# Changing a minibinder against a DUF4440 domain-containing protein

A helical glutamate, flanked by leucines and an arginine, marks the site this 66-residue minibinder covers on a DUF4440 domain-containing protein from a Gammaproteobacteria bacterium.

Target: MAENLLKKWETCLNNGDLNGIVELYADNAVLWGTFSDIIRDNPELIREYFEALFLRENLNVKFGSSNLRSFGEAAIYSGDYEFSYQGDEKVSCPARFSFVFYKDESGQYRIIDHHSSLVPGAC

Starting binder: MKRYEFELPDGVTLIIIQPPDEDPSKSYAGKVRYIDKDGNLVQANIVARIKDDKLIVLMSKPRIIN

In silico complex, binder last:
């Protein structure tokens, strides 16, 4: 179910599972990542985003509120989360997200769109 | 097995050995610890991937550890 995919995304990020998190994205997925100013619209660019992200020491995400809406084969989660990691001091980066999940031909949900932006003025 | 070398700061060499049957598209993440030129024990995160038979390595800023 789509709720399980969001939890899997959280678990992969918090466990440093780089290959696992990249595999959650469909081949045609689009990512606007929290820490990137370019669109990531192919698997190579999405992998590169997470490679750079996972260089951060003690990277962690904590989910806040979320809202789920279902539209046939698609599910949309909108909400907020907070990234943290160790720089010279601990850095906290609250952000807002939308995930679009789509059930592929095998019946497996994949991320087809992910937009994430910092709260204005954050980190 | 393929053997790759990457020079870290301060003359330290990282050696990565790829097993023969491992998926070449996967990324490798880990940590390195070494003594910098000032005698400090430092740690950095490393992410690496093999692309076109070349090792691509990203490395975080080293941090002194106590």
């Amino acid at each position: 179910m789509a709720e399980n995919l969001l939890k899997k995304w959280e678990t992969c990020l918090n466990n440093g599972d780089l290959n696992g998190i990249v595999e959650l994205y469909a081949d045609n997925a689009v990512l606007w990542g929290t820490f990137s100013d370019i669109i990531r619209d192919n698997p190579e660019l999405i992998r590169e985003y997470f490679e750079a992200l996972f260089l951060r020491e003690n990277l962690n995400v904590k989910f806040g509120s979320s809202n789920l809406r279902s539209f046939g084969e698609a599910a949309i989660y909108s909400g907020d989360y907070e990234f943290s990691y160790q720089g010279d001091e601990k850095v906290s980066c609250p952000a807002r997200f939308s995930f679009v999940f789509y059930k592929d031909e095998s019946g497996q949900y994949r991320i087809i769109d992910h937009h994430s932006s910092l709260v204005p003025g954050a980190c | 097995m393929k053997r790759y070398e990457f020079e870290l700061p301060d003359g330290v060499t990282l050696i990565i050995i790829q097993p023969p049957d491992e998926d070449p598209s996967k990324s490798y993440a880990g940590k390195v610890r070494y003594i910098d030129k000032d005698g400090n024990l430092v740690q950095a995160n490393i992410v690496a991937r093999i692309k076109d038979d070349k090792l691509i390595v990203l490395m975080s800023k080293p941090r002194i550890i106590n």

That glutamate is the target's Glu51, which faces a loop and a sheet of the binder. All structures and outcomes here are computed predictions, untested by experiment. Each mutant is made from, and compared with, the best design so far, called the parent.

## V47I+M59S

Binder Val47, on strand 4, rests against target Glu51 and Leu55, while binder Met59 only grazes that leucine. Where V47I+M59S is made, predicted affinity slips. The mutant has no reliable pose, so crowding by the larger isoleucine is only a guess.

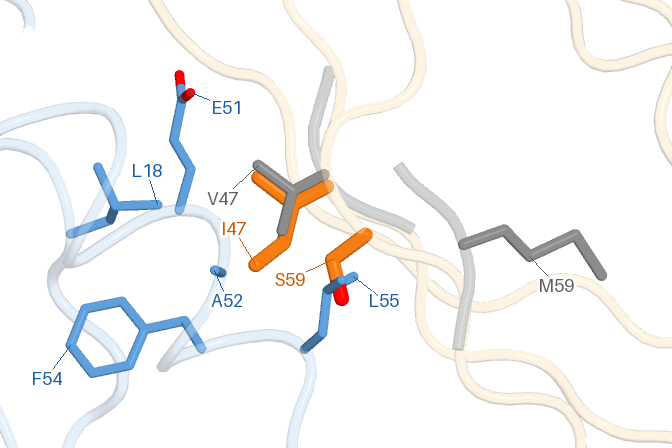
V47I+M59S overlaid on the parent's pose near target Glu51 and Leu55, with old side chains gray, new ones orange and target residues blue. Only one of the repeated predictions is pictured each time, with dashes for its possible hydrogen bonds; only those that persist from model to model count as bonds in the text.

## S27P+V32A

Binder Ser27, in a loop, touches target Leu18 and hydrogen-bonds to target Arg47, Glu51 and, through its own backbone, Asn19. Binder Val32 makes no lasting contact. Engineered into the parent, S27P+V32A greatly loosens predicted binding. No dependable pose emerges, perhaps because proline has neither a hydroxyl nor a backbone NH.

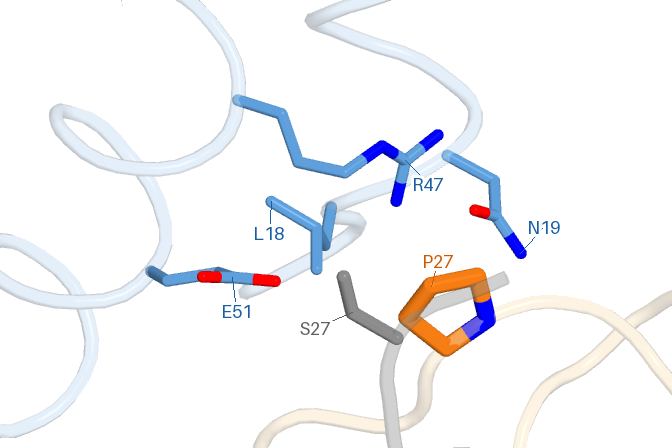
S27P beside target Leu18, Asn19, Arg47 and Glu51.

## S27P+L58Y

The same serine change is paired with one at binder Leu58, which lies against target Glu51 and Leu55. The S27P+L58Y mutant loses much of its predicted affinity. It cannot be placed confidently, and the shared proline is the likelier cause, though tyrosine may contribute.

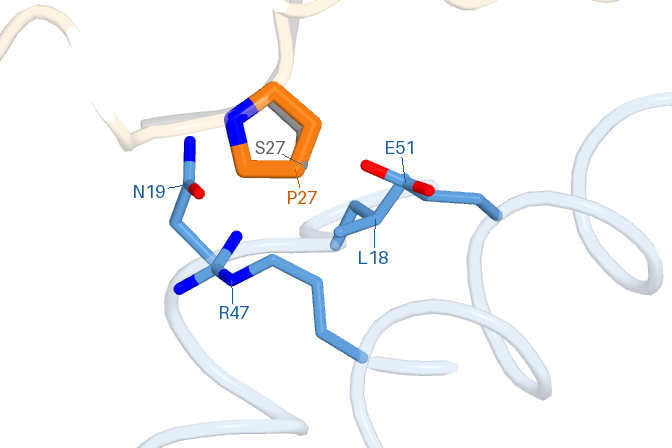
S27P overlaid on the parent's pose near target Asn19, Arg47 and Glu51.

## R49K+R63Q

Binder Arg49 forms salt bridges with target Glu44 and Glu51 while lying against target Arg47, and binder Arg63 pairs with target Glu57. With R49K+R63Q, what follows is a severe impairment of modelled binding. The pose is uncertain. Lysine may not span the glutamates as arginine's broad tip does, and glutamine gives up a charge.

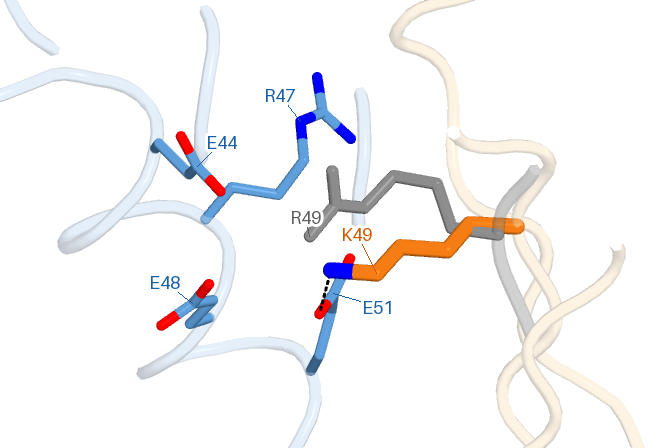
R49K among target Glu44, Arg47, Glu48 and Glu51.

## F6S+S60G

Binder Phe6, on strand 1, has no steady target contact, and the binder's loop residue Ser60 just brushes target Leu55. Carrying F6S+S60G, the binder is expected to attach more firmly, and this mutant becomes the parent.

Neither new residue adds a contact. However, binder Asn45 moves its hydrogen bonding from the backbone of target Leu55 to that of Phe54 and Arg56, and binder Lys61 gains a salt bridge to target Asp88. Packing is lost between binder Lys26 and target Asn19, and between binder Leu58 and target Glu51. Glycine may let the loop settle differently, but neither change is tested alone.

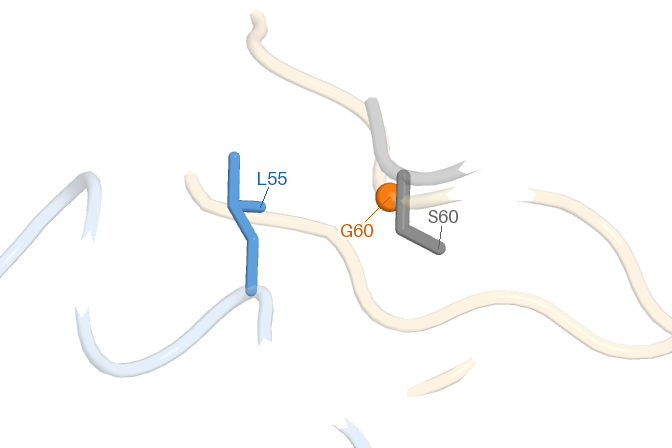
S60G next to target Leu55.

## Q43L+R49E

Binder Gln43 skims target Glu57, and binder Arg49 bridges target Glu44 and Glu51. Where Q43L+R49E is made, computed affinity falls steeply. No reliable pose remains, plausibly because the new carboxylate would be repelled by both glutamates.

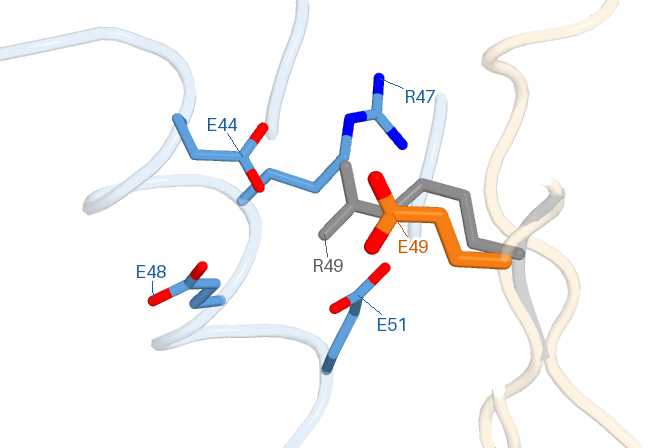
R49E overlaid on the parent's pose near target Glu44, Arg47 and Glu51.

## N45Y+K61E

Binder Asn45 holds the target backbone at Phe54 and Arg56, and binder Lys61 pairs with target Asp88. Built into the parent, N45Y+K61E sharply loosens predicted binding. Placement is unclear, but tyrosine probably cannot reproduce the amide's hydrogen bonds, and glutamate would face a like charge.

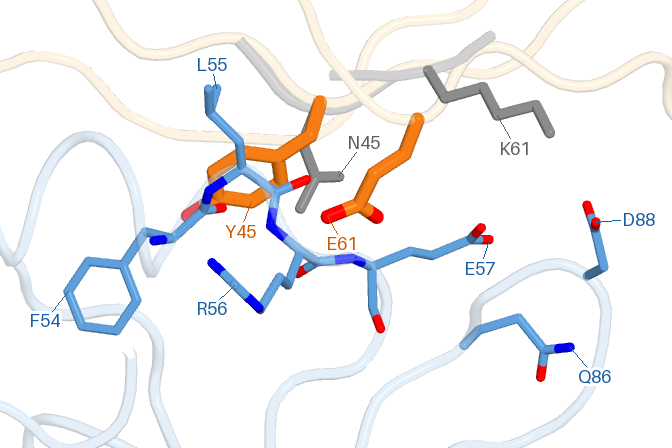
N45Y+K61E overlaid on the parent's pose near target Phe54, Arg56 and Asp88.

## S27P+K61R

Binder Ser27 bonds to target Asn19, Arg47 and Glu51, while binder Lys61 meets target Asp88. The S27P+K61R mutant suffers a large loss of predicted affinity. It has no trustworthy pose, and since arginine keeps the charge, suspicion again falls on proline.

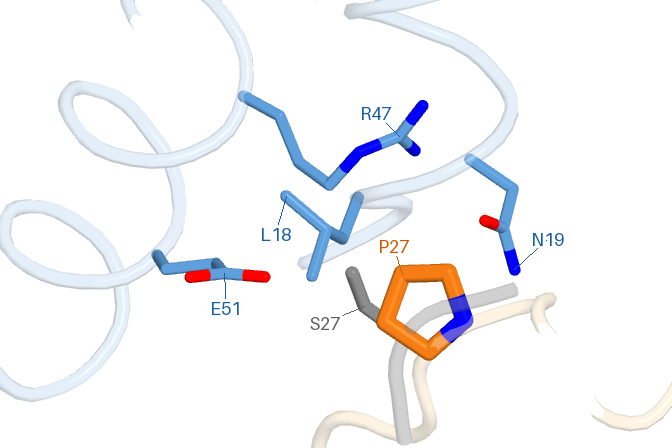
S27P with target Leu18, Asn19, Arg47 and Glu51.

## K26N+V47L

Binder Lys26 lightly touches target Asn19 and Arg47, and binder Val47 nestles against target Leu18, Glu51 and Leu55. The binder is changed by K26N+V47L, and modelled binding is badly impaired. The pose is unresolved. Together with the isoleucine mutant, this suggests limited room around the valine, although both mutants carry another change.

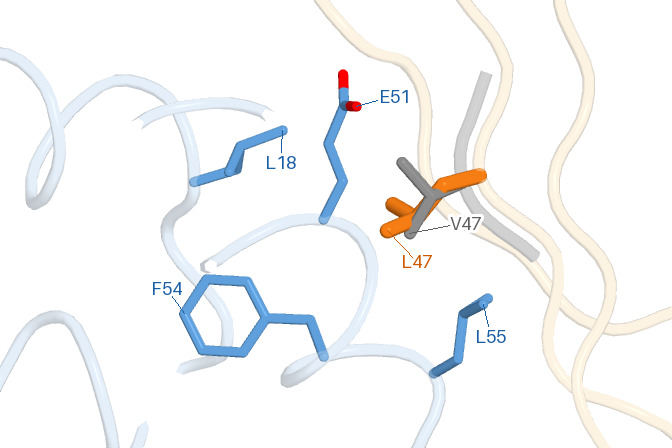
V47L among target Leu18, Glu51, Phe54 and Leu55.

## K51E+L58F

Binder Lys51 forms a salt bridge with target Glu44, and binder Leu58 leans on target Leu55. Carrying K51E+L58F, the binder is predicted to attach less firmly. Phenylalanine keeps the leucine contact, but the new glutamate sits close to target Glu44. Binder Arg49 loses its bridge to that residue and its packing against target Arg47, while binder Lys26 regains target Asn19. Charge repulsion seems the likeliest explanation.

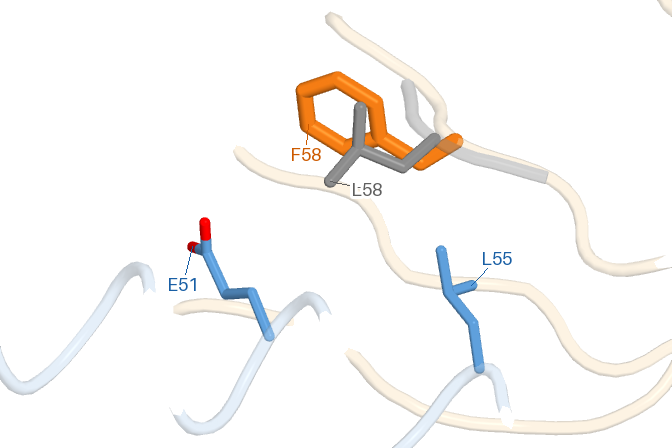
L58F beside target Glu51 and Leu55.

## S27Y+M59A

Binder Ser27 sits among its hydrogen-bond partners beside target Leu18, whereas binder Met59 scarcely reaches target Leu55. Where S27Y+M59A is made, predicted affinity plunges. There is no convincing pose, and the aromatic ring may simply be too large for the serine's niche.

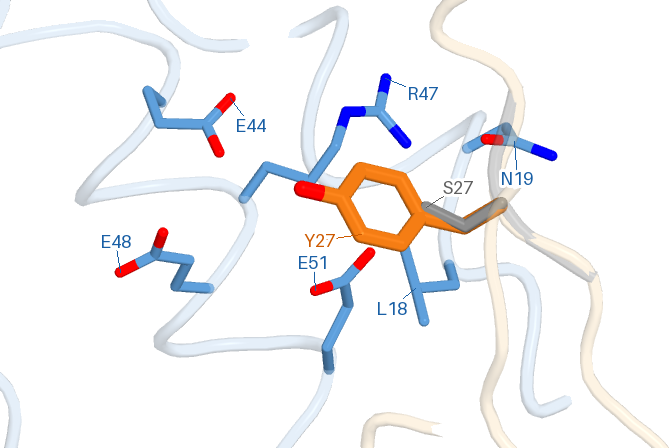
S27Y overlaid on the parent's pose near target Leu18, Asn19, Arg47 and Glu51.

## I46V+R63F

Binder Ile46 grazes target Leu55. Binder Arg63 pairs with target Glu57 and hydrogen-bonds to the backbone of target Gly87. Engineered into the parent, I46V+R63F roughly preserves predicted binding, but is not carried forward.

Valine still grazes the leucine, and phenylalanine lies against target Glu57. Binder Lys31 now forms a salt bridge with that glutamate, and binder Asn45 adds a bond to the backbone of target Leu55. These gains may offset the missing arginine.

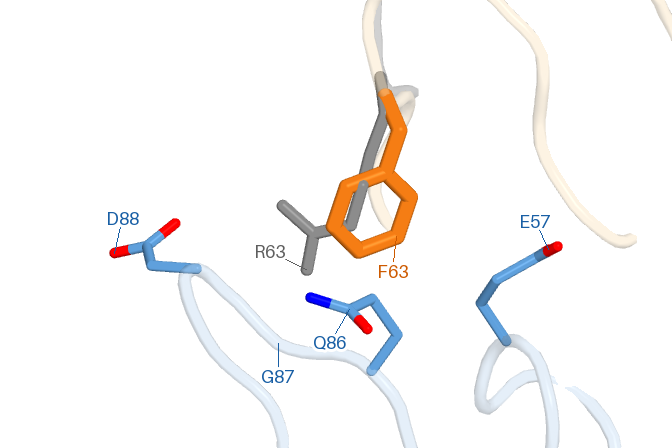
R63F near target Glu57, Gly87 and Asp88.

## S27H+R49K

Binder Ser27 and Arg49 both engage target Arg47 and Glu51. The S27H+R49K mutant loses predicted affinity heavily. With no firm pose, the cause could be histidine's bulk, lysine's more limited hydrogen bonding, or both.

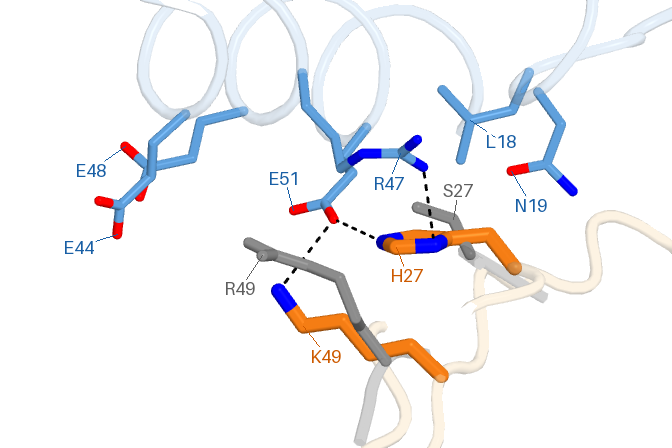
S27H+R49K around target Asn19, Glu44, Arg47 and Glu51.

## S27Y+L58M

Binder Ser27 bonds to target Asn19, Arg47 and Glu51, and binder Leu58 covers target Leu55. After S27Y+L58M, a major impairment of computed binding follows. The pose is again uncertain. Tyrosine faring so poorly with different partner changes points toward a size limit at the serine's position.

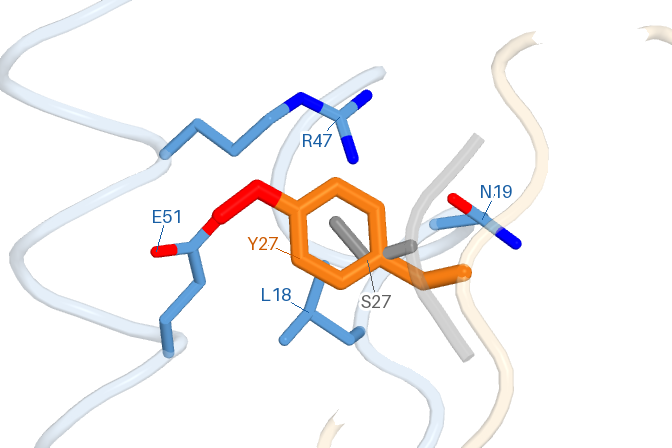
S27Y beside target Leu18, Asn19, Arg47 and Glu51.

## S27A+R49M

Binder Ser27 offers target Glu51 a hydrogen bond, and binder Arg49 offers it a salt bridge. Carrying S27A+R49M, the binder is expected to attach far less firmly. No secure pose is found. Neither replacement adds bulk, so lost polar interactions are a better guess than crowding.

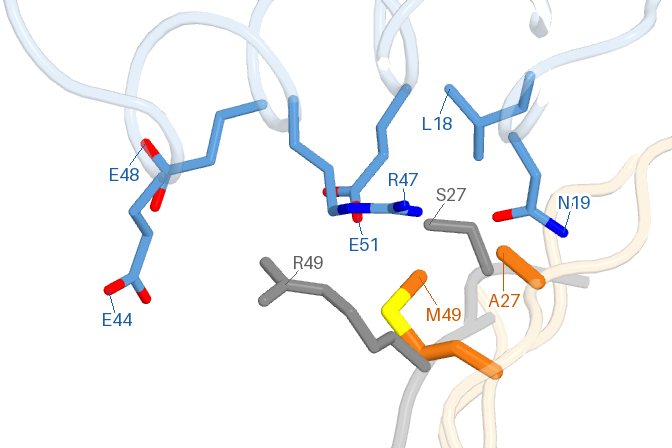
S27A+R49M near target Glu44, Arg47 and Glu51.

## S25W+K51N

The binder's loop residue Ser25 brushes target Arg47, and binder Lys51 pairs with target Glu44. Where S25W+K51N is made, modelled affinity drops. Neither new residue holds a steady contact. Binder Val47 also loses its packing against target Leu18, as does binder Arg49 against target Arg47. As with K51E, the missing salt bridge may be responsible.

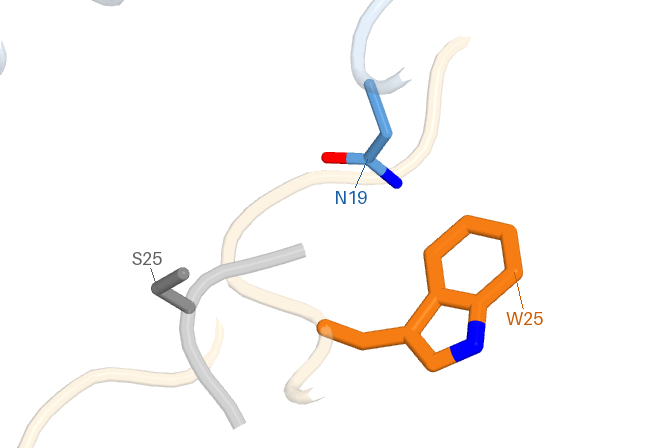
S25W near target Asn19, with the parent overlaid on the mutant's pose.

## N45Q+G60A

Binder Asn45 bonds to the target backbone on either side of Leu55, which binder Gly60 only just reaches. Introduced into the parent, N45Q+G60A greatly loosens predicted binding. The mutant cannot be placed reliably. Glutamine's longer reach could misalign the amide, or alanine could restrict the loop.

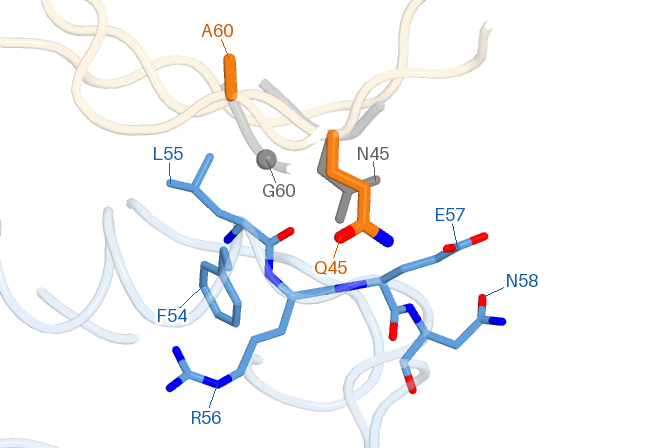
N45Q+G60A overlaid on the parent's pose near target Phe54, Leu55 and Arg56.

## A29V+K61R

Binder Ala29, on strand 3, has no persistent contact, and binder Lys61 pairs with target Asp88. The A29V+K61R mutant gains predicted affinity and becomes the parent. Valine now reaches target Leu18, while arginine keeps the salt bridge. Added hydrophobic packing is a plausible reason, though either change could contribute.

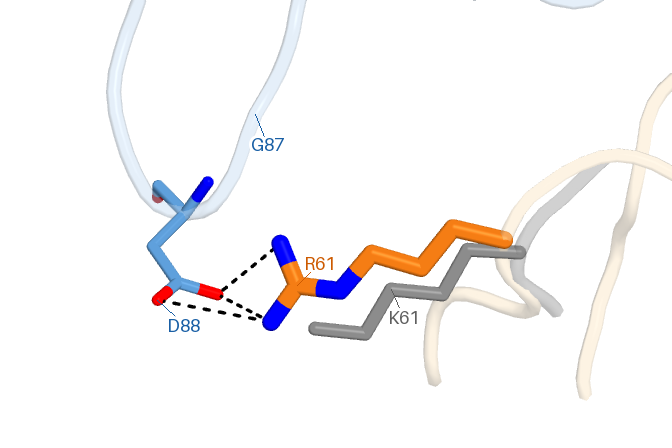
K61R beside target Gly87 and Asp88.

## I17L+P19A

Binder Ile17, on strand 2, and binder Pro19, in a loop, have no steady hold on the target. With I17L+P19A, an enhancement of predicted binding follows, and both changes are kept. The new residues make no lasting contact either, so the contacts do not explain the gain.

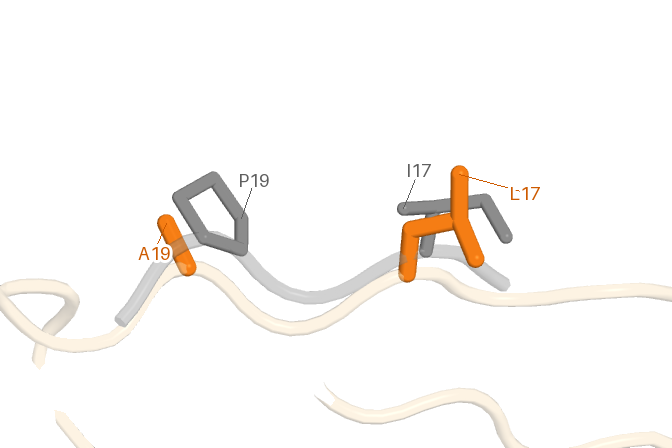
I17L+P19A, with no target residue near enough to draw.

## The resulting design

The best design carries F6S+I17L+P19A+A29V+S60G+K61R. It is predicted to bind far better than the start, with a confidently modelled interface.

Final binder: MKRYESELPDGVTLIILQAPDEDPSKSYVGKVRYIDKDGNLVQANIVARIKDDKLIVLMGRPRIIN

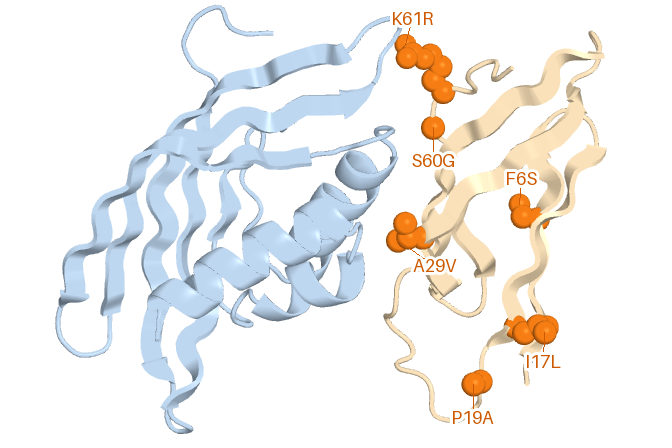
The final complex, with the target pale blue, the binder pale orange and side chains changed from the start as orange spheres.

## What this target wants from a binder

The predictions favor modest hydrophobic side chains over target Leu18, Phe54 and Leu55, supplied here by binder Val29, Val47 and Leu58. Beside these they favor short polar residues: binder Ser27 for target Asn19, Arg47 and Glu51, and binder Asn45 for the target backbone at Phe54 and Arg56. Glycine at binder position 60 may help that fit.

The target's acidic residues are best met by positive charge, with binder Arg49 between target Glu44 and Glu51, binder Lys51 at target Glu44, and binder Arg61 at target Asp88. Binder position 63 appears more tolerant, at least when another cation reaches target Glu57.

The predictions argue against replacing binder Ser27, Asn45 or Arg49, enlarging binder Val47, or putting acids at binder positions 49, 51 or 61. Because every mutant pairs two changes, each of these single-position preferences remains an inference.